Mutating an antibody Fv against a YegP family protein

The target was a YegP family protein from the Bacteroidota/Chlorobiota group, and its residues are numbered along this sequence: MKNPKFQIYTGANKKVYFRLKSGNGQVVLQSQGYKTKAGAKAGVASVKTHARSVKNFDVKQSKNGKYHFNLISKNKQIVGSSQMYTEKRGCNNGMGAVKKNASSKIEDLT
The binder was an antibody Fv, with its heavy chain (HC) and light chain (LC) each numbered sequentially from 1, and it started as: VH: QVQLQESGPGLVAPSQSLSITCTVSGFSLTSYDVNWVRQPPGKGLEWLGMILDDGDTLYNSALKSRLSISKDNSKSQVFLKMNSLHTDDTARYYCARFDKDRLDYWGQGTTLTVSS VL: DIVLTQSPASLSASVGETVTITCRASGNVYIDLAWYQQKQGKSPQLLVYYASTLADGVPSRFSGSGSGTQYSLKINSLQPEDFGSYYCQHSYRSPITFGGGTKLEIK

Backbone model:
């Protein structure tokens, strides 16, 4: 099994992002853009804190019936968002992957 | 619902300047970056640049000296200007929304022909 | 700049066949790789992002894969509406670049 990890990287728009990769290499959570690496690191810490409670996962269904989730902080800000899933079961498995891997190490790609 | 729509002059003479407007709806320009991409007839896609949610710009280095991207957040409009046009600038010009790492919504494009 | 090399540049195939298009990056793009479909006369449409995640509304016969510098788009059981051009694109770092495209034609 590959090691799950957070990756912090500077995107093409010069903003700093983090993403959480599961053991199979899929991105299970993707952050907003931060102005600084320190902001992105704080976002990773927020994932570790908030992923412990199922109440902080907000499941959405798109107009074409697909599912995704947002991880929400106590301040109601979106900490990260999932990919789109065709089935609710896949979405539920994605949330489980975030919970399971929320304490993963950071790979700094900046 | 998210939409982008380009409008431009259609036909411009060589050495003149281009101005194309991208009008957006369904999202705020203060929350998303917008990109410009062009496609010459029968050819592939070429990234021109982007304007970020905070107003900073990034440009294709090969074209940087001739390009300017700006926006008016209150009017939901993004502007592309290109100086010193030549016939090789003939292309379909697209604006597209950037969502973190992907161009998830594109306009229909507007064709620019540079000809005398 | 990261250069994306697509192959093949063109491809002829019949409805019902399975095809694979490849995209090689000149440097690691860390799965920040998207695929777009462009039907003739239309705008590009997002198919895949993060190398393997299907965009909303994309049929499951499309699949993306890859990591590092090597990426692929696979189309199972081609349908008439799948013919057109396909582009890969990375957003790992500035500038954004596209592959040269693959034209998929009916045989």
Every structure and every outcome described here was computed by a structure prediction model, and none has been tested at the bench.

The first mutant carried four mutations in the starting design: HC F98Y, K100N and D101M in CDR-H3, and LC D56H in CDR-L2. It was a better predicted binder than the start and became the best design so far. Y98 kept the packing of F98 on target N13. K100 had packed on target Y17 and Q30, whereas N100 hydrogen-bonded to Y9 and to the backbone of S31 while still touching Y17. D101 had made only slight contact, but M101 packed on Y9 and G11. LC D56 gave up a hydrogen bond to N64, and H56 packed on M84 instead. The extra CDR-H3 contacts may explain the gain, though the four mutations can't be separated.

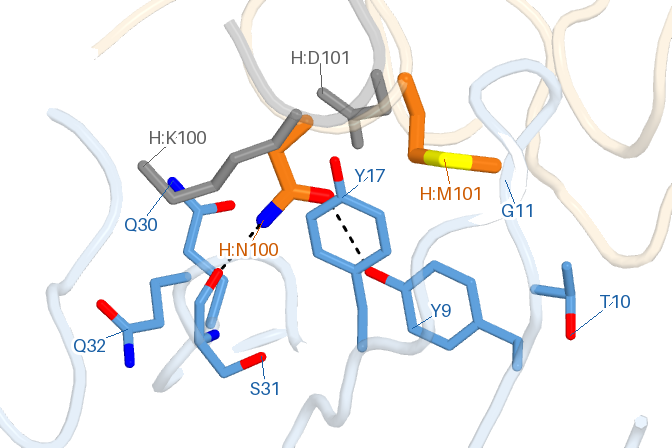
HC K100N and D101M near target Y9, G11, Y17, Q30 and S31, with old side chains in gray, new ones in orange and target residues in blue. The close-ups each come from a single predicted structure, whose polar contacts are dashed; the text counts only contacts that most of the models share.

The next mutant combined HC L58Y in CDR-H2 with LC Y92I in CDR-L3. It scored far below the best design so far, which was kept. L58 had packed on target N13 and K14, and the side chain of Y92 had hydrogen-bonded to the backbone of L109. The model could not place this mutant confidently, so its new contacts can't be read. One likely cost is that isoleucine has no polar group to replace that hydrogen bond.

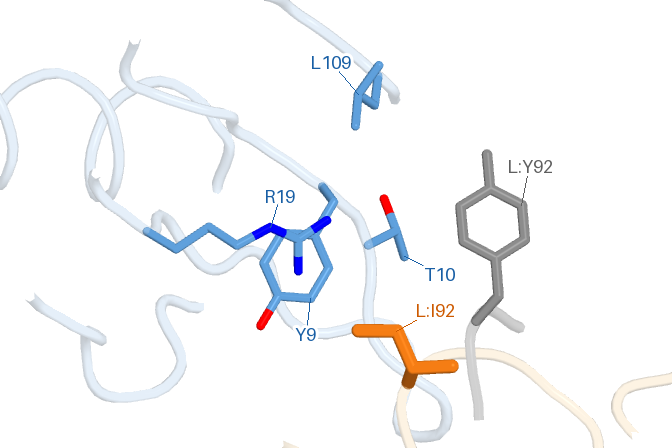
LC Y92I, drawn with target Y9, T10, R19 and L109.

Then came a mutant with HC D33Y in CDR-H1, LC Y50E in CDR-L2, and LC Y92L and R93P in CDR-L3. Together they were predicted to be strongly deleterious, and the best design so far stood. D33 had hydrogen-bonded to target N13 and formed a salt bridge with K15. Y50 had hydrogen-bonded to Y9 and Q30, Y92 had bonded to the backbone of L109, and R93 had made little contact. Again the model settled on no reliable placement. Losing the negative charge opposite K15 probably hurt, but four changes came at once.

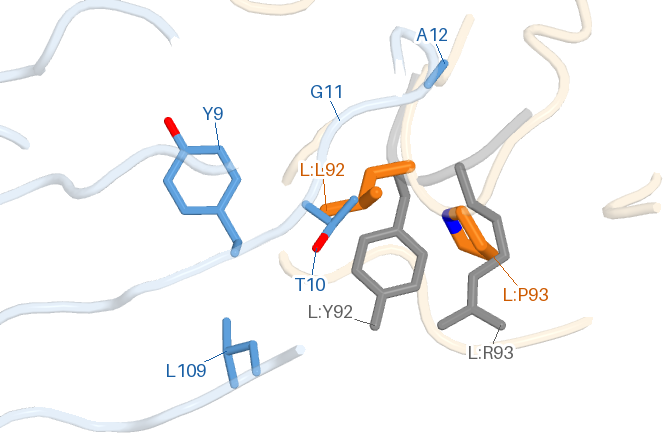
LC Y92L and R93P laid onto the earlier design's pose, with target Y9, T10, G11, A12 and L109.

The following mutant paired HC L58P with LC I31F in CDR-L1. It was a much poorer predicted binder and was not carried forward. L58 had packed on target N13 and K14, and I31 on R19. No trustworthy pose came back. Proline is smaller than leucine and restricts the backbone, which may have disturbed CDR-H2, but the contacts can't divide the blame.

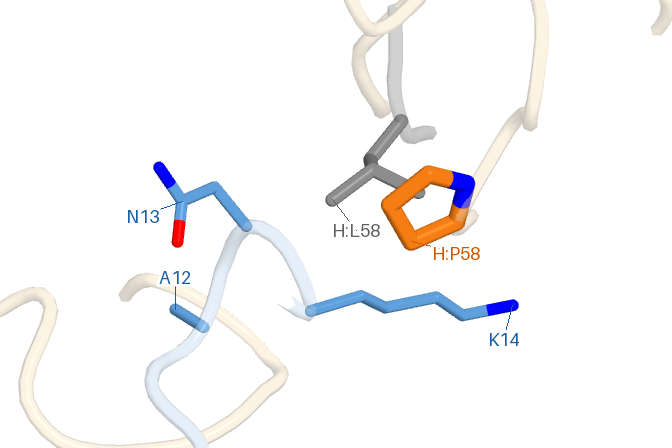
HC L58P beside target A12, N13 and K14.

A single mutation came next: LC Y50F. It was expected to enhance affinity and became the best design so far. Y50 had hydrogen-bonded to target Y9 and Q30 and packed on V27 and Q30. F50 lost both hydrogen bonds but kept the packing, while HC R102 gained a hydrogen bond to Q30 and LC I31 now packed on K21. The aromatic ring, rather than the hydroxyl, seems to be what this spot uses.

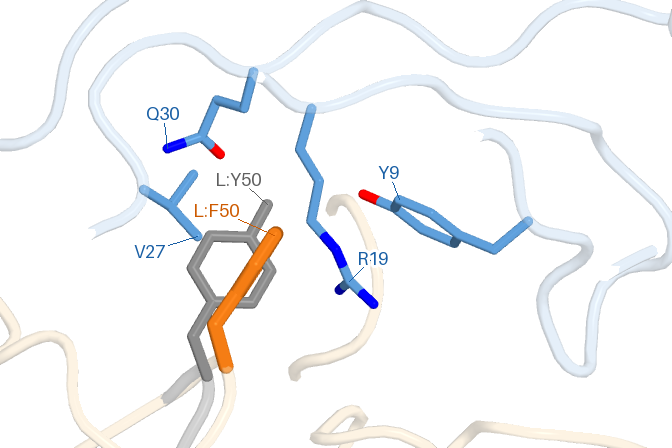
LC Y50F, with target Y9, R19, V27 and Q30.

Another mutant joined HC D54E and N100L to LC I31D and F50R. It scored far below the best design so far and was dropped. E54 formed a salt bridge with target K15, where D54 had paired with K35, and D31 gained one with K21. Against that, L100 packed on Y17 and Q30 but lost the hydrogen bonds of N100 to Y9 and S31, and R50 no longer packed on Q30. The new charge pairs apparently did not make up for such losses.

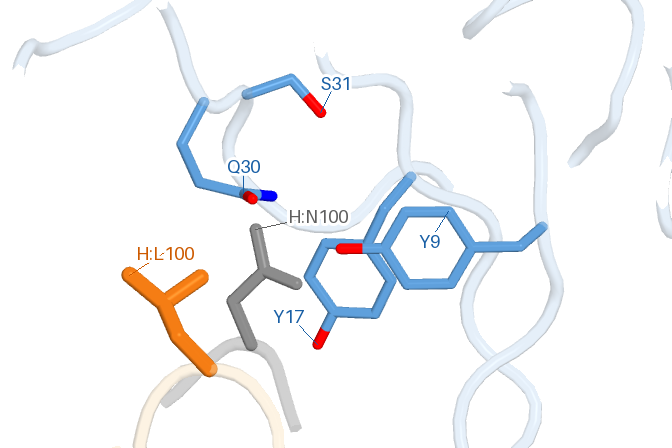
HC N100L, with target Y9, Y17, Q30 and S31.

Four heavy-chain mutations followed together: M50G, L58P, Y98F and N100I. The mutant was expected to reduce affinity severely, so the best design so far did not change. M50, L58 and Y98 had all packed on target N13, and N100 had held its hydrogen bonds to Y9 and S31. The model gave no dependable pose. Glycine has no side chain to pack with, so M50G plausibly contributed, though it was not tested alone.

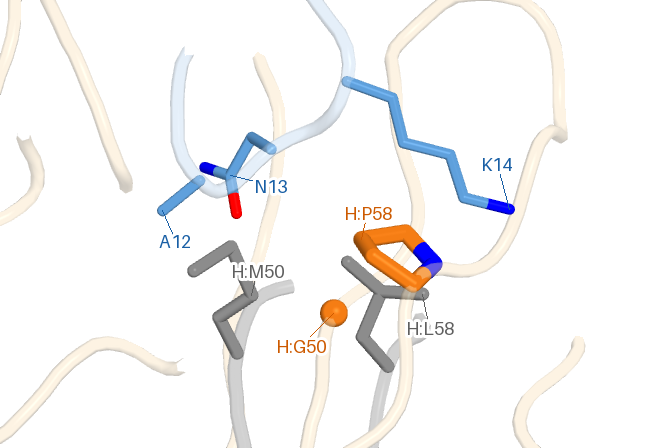
HC L58P and M50G, with target A12, N13 and K14.

Next, HC M101V was combined with LC D32W, Y92T and I96L. This mutant was a far poorer predicted binder and was set aside. M101 had packed on target Y9 and G11, D32 had formed a salt bridge with R19, and I96 had packed on A12, while Y92 had only grazed its neighbors. No clear pose emerged. Tryptophan is uncharged and can't replace the salt bridge to R19, which may be part of the reason.

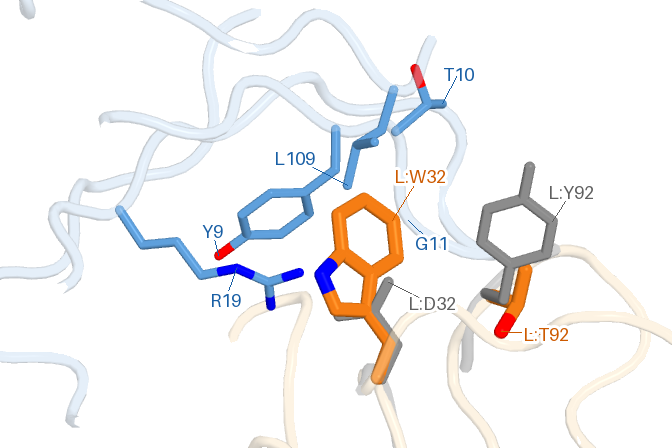
LC D32W and Y92T laid onto the earlier design's pose, with target Y9, T10, G11, R19 and L109.

LC Y49W, in the framework, was tried alone. It was predicted to be deleterious, and the best design so far remained in place. Y49 had only skimmed target Q30 and Q83, and W49 skimmed Q30. Nearby, F50 picked up packing on Y9, but R102 lost its hydrogen bond to Q30 and I31 its packing on K21. The bulkier ring may have shifted these neighbors, though the contacts explain the drop only partly.

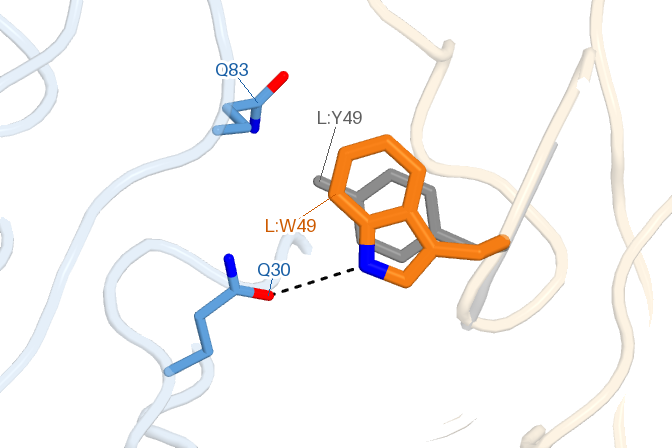
LC Y49W, with target Q30 and Q83.

The mutant after that carried HC D53Y and M101S with LC H56N and S94P. It scored below the best design so far and was not kept. D53 had formed a salt bridge with target K15, M101 had packed on Y9 and G11, and H56 on M84. Here the binder sat in a different pose: Y53 packed on S53, K55, N56 and K74 and hydrogen-bonded to N56, while N56 and P94 of the light chain had no steady partner. With the whole pose changed, no single mutation can be blamed.

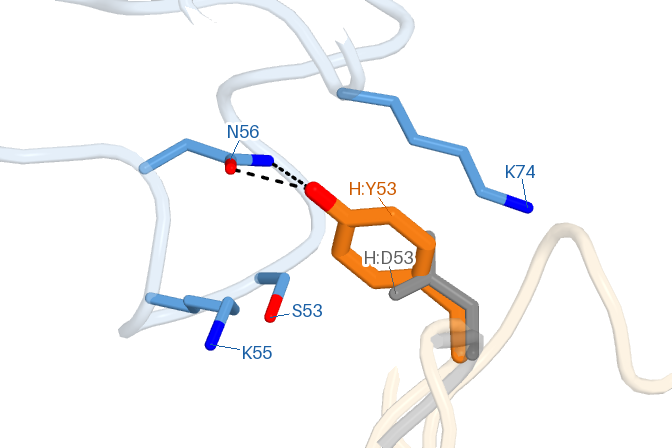
HC D53Y in the new pose with the old binder laid onto it, beside target S53, K55, N56 and K74.

HC Y98T and LC Y30W made up the next mutant. It was a poorer predicted binder, so the best design so far held. T98 lost the packing of Y98 on target N13, although M101 moved from Y9 onto A12 and N13. W30 kept both contacts of Y30, a hydrogen bond from its backbone to R19 and packing on L109. The loss therefore more likely traces to threonine, which has no aromatic ring.

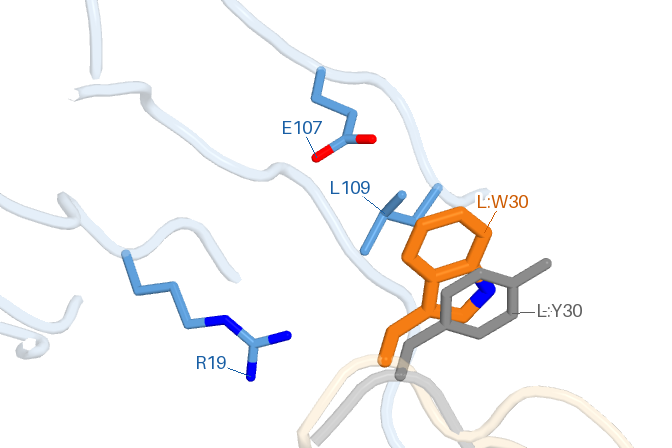
LC Y30W, with target R19, E107 and L109.

Then HC D53N was paired with LC Y30H. The pair was predicted to be beneficial, and this mutant became the best design so far. N53 replaced the salt bridge of D53 to target K15 with a hydrogen bond. H30 kept the backbone hydrogen bond to R19 and the packing on L109. Full charge at position 53 seems not to be required, but these contacts don't show why the mutant improved or which mutation mattered.

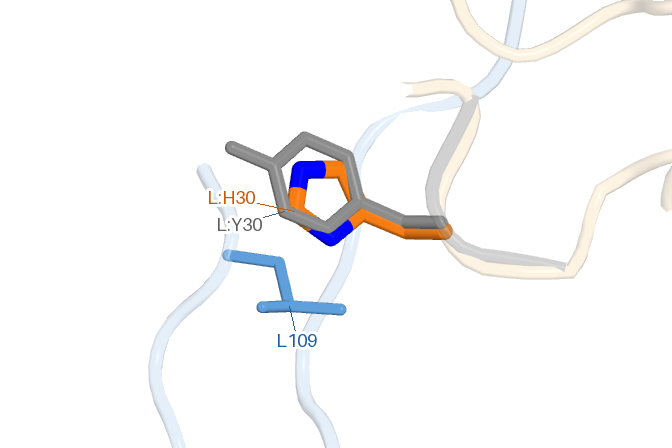
LC Y30H, with target L109.

The next mutant brought HC N100L together with LC Y92M. It was expected to reduce affinity by a wide margin and went no further. L100 packed on target Y17 and Q30 but lost the hydrogen bonds to Y9 and the S31 backbone, and M92 lost the one to the L109 backbone. Neither new side chain can readily replace those polar contacts, a likely reason for the drop.

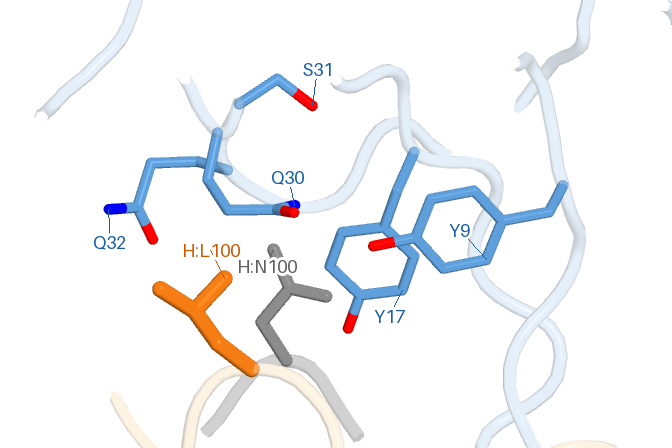
HC N100L, with target Y9, Y17, Q30, S31 and Q32.

LC T53Y, in CDR-L2, was tested by itself. It scored below the best design so far, which was retained. T53 had packed on target Q83. Y53 kept that contact, packed on V27 and hydrogen-bonded to its backbone. Meanwhile H56 lost its packing on K66 and M84, perhaps because the larger side chain disturbed it.

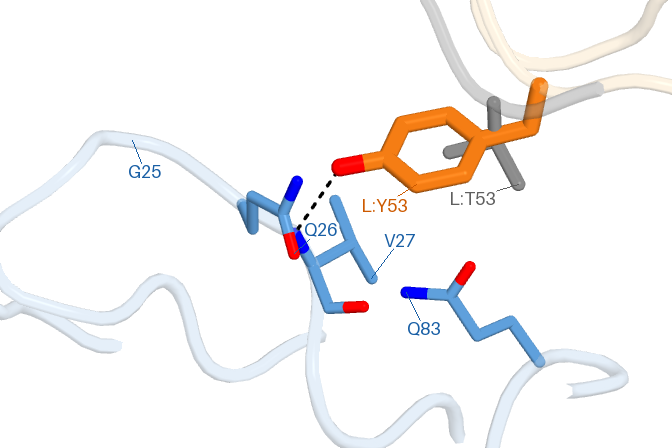
LC T53Y, with target G25, Q26, V27 and Q83.

LC F50Y, also a single mutation, put tyrosine back at position 50. It was predicted to be deleterious and was not adopted. Y50 packed on target V27 and Q30 as F50 had, and added a hydrogen bond to Q30, but HC R102 lost its own bond to Q30. The added hydroxyl may have competed with R102 for the same partner.

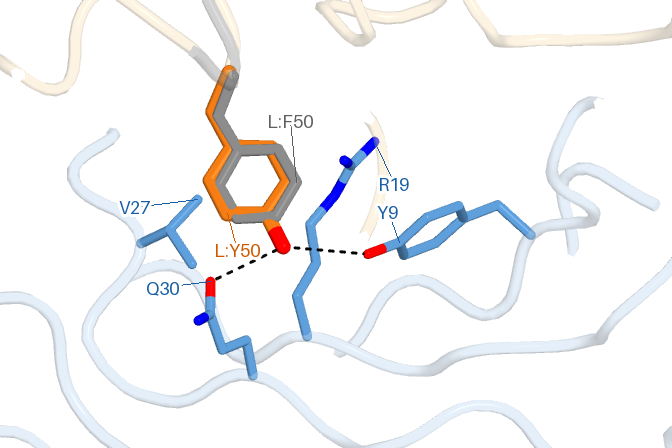
LC F50Y, with target Y9, R19, V27 and Q30.

Another mutant combined HC Y98M with LC S94Y. It was a much poorer predicted binder, and the best design so far stayed. M98 had no steady contact in place of Y98 on target N13, and Y94 packed on K14 instead of A12. M101 left Y9 for A12, N13 and Y17, and N100 lost its hydrogen bond to Y9. A flexible methionine seems a weak substitute for the aromatic ring at 98, though S94Y may share the cost.

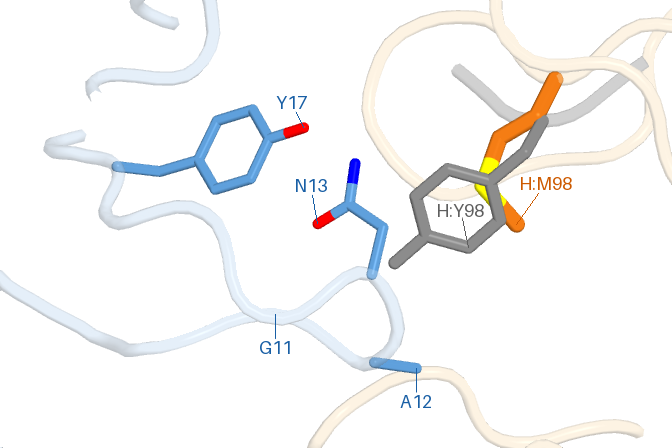
HC Y98M, with target G11, A12, N13 and Y17.

The overall best was therefore the mutant that introduced HC D53N and LC Y30H. It carried seven mutations from the start (HC D53N, F98Y, K100N and D101M; LC Y30H, Y50F and D56H) and was a far better predicted binder than the starting design: VH: QVQLQESGPGLVAPSQSLSITCTVSGFSLTSYDVNWVRQPPGKGLEWLGMILNDGDTLYNSALKSRLSISKDNSKSQVFLKMNSLHTDDTARYYCARYDNMRLDYWGQGTTLTVSS VL: DIVLTQSPASLSASVGETVTITCRASGNVHIDLAWYQQKQGKSPQLLVYFASTLAHGVPSRFSGSGSGTQYSLKINSLQPEDFGSYYCQHSYRSPITFGGGTKLEIK

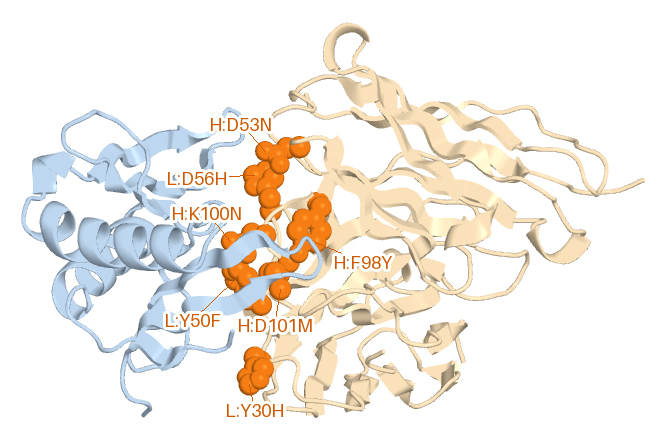
The whole final complex, with the target in pale blue, the binder in pale orange and the side chains that differ from the start as orange spheres.

What did the predictions favor against this target? Around target N13, they favored hydrophobic side chains at HC M50, L52 and L58, with an aromatic ring at HC 98. Every replacement of L58 fared far worse, though always in company. Opposite the target's basic residues, they favored acids at HC D33 (K15), HC D54 (K35) and LC D32 (R19), while asparagine served at HC 53. HC 100 called for a polar side chain that can reach Y9 and S31, since every mutant with leucine or isoleucine there did much worse, and HC 101 suited methionine. On the light chain, position 50 wanted phenylalanine, the clearest lesson because it was tested alone in both directions. Y92 looked worth keeping for its bond to L109, as all four replacements sat in much poorer mutants, but never alone. Small T53 was favored over tyrosine, leaving H56 its contacts with N64, K66 and M84. The predictions advise against greasy side chains at HC 100, proline at HC 58, and extra bulk at LC 49 or 53.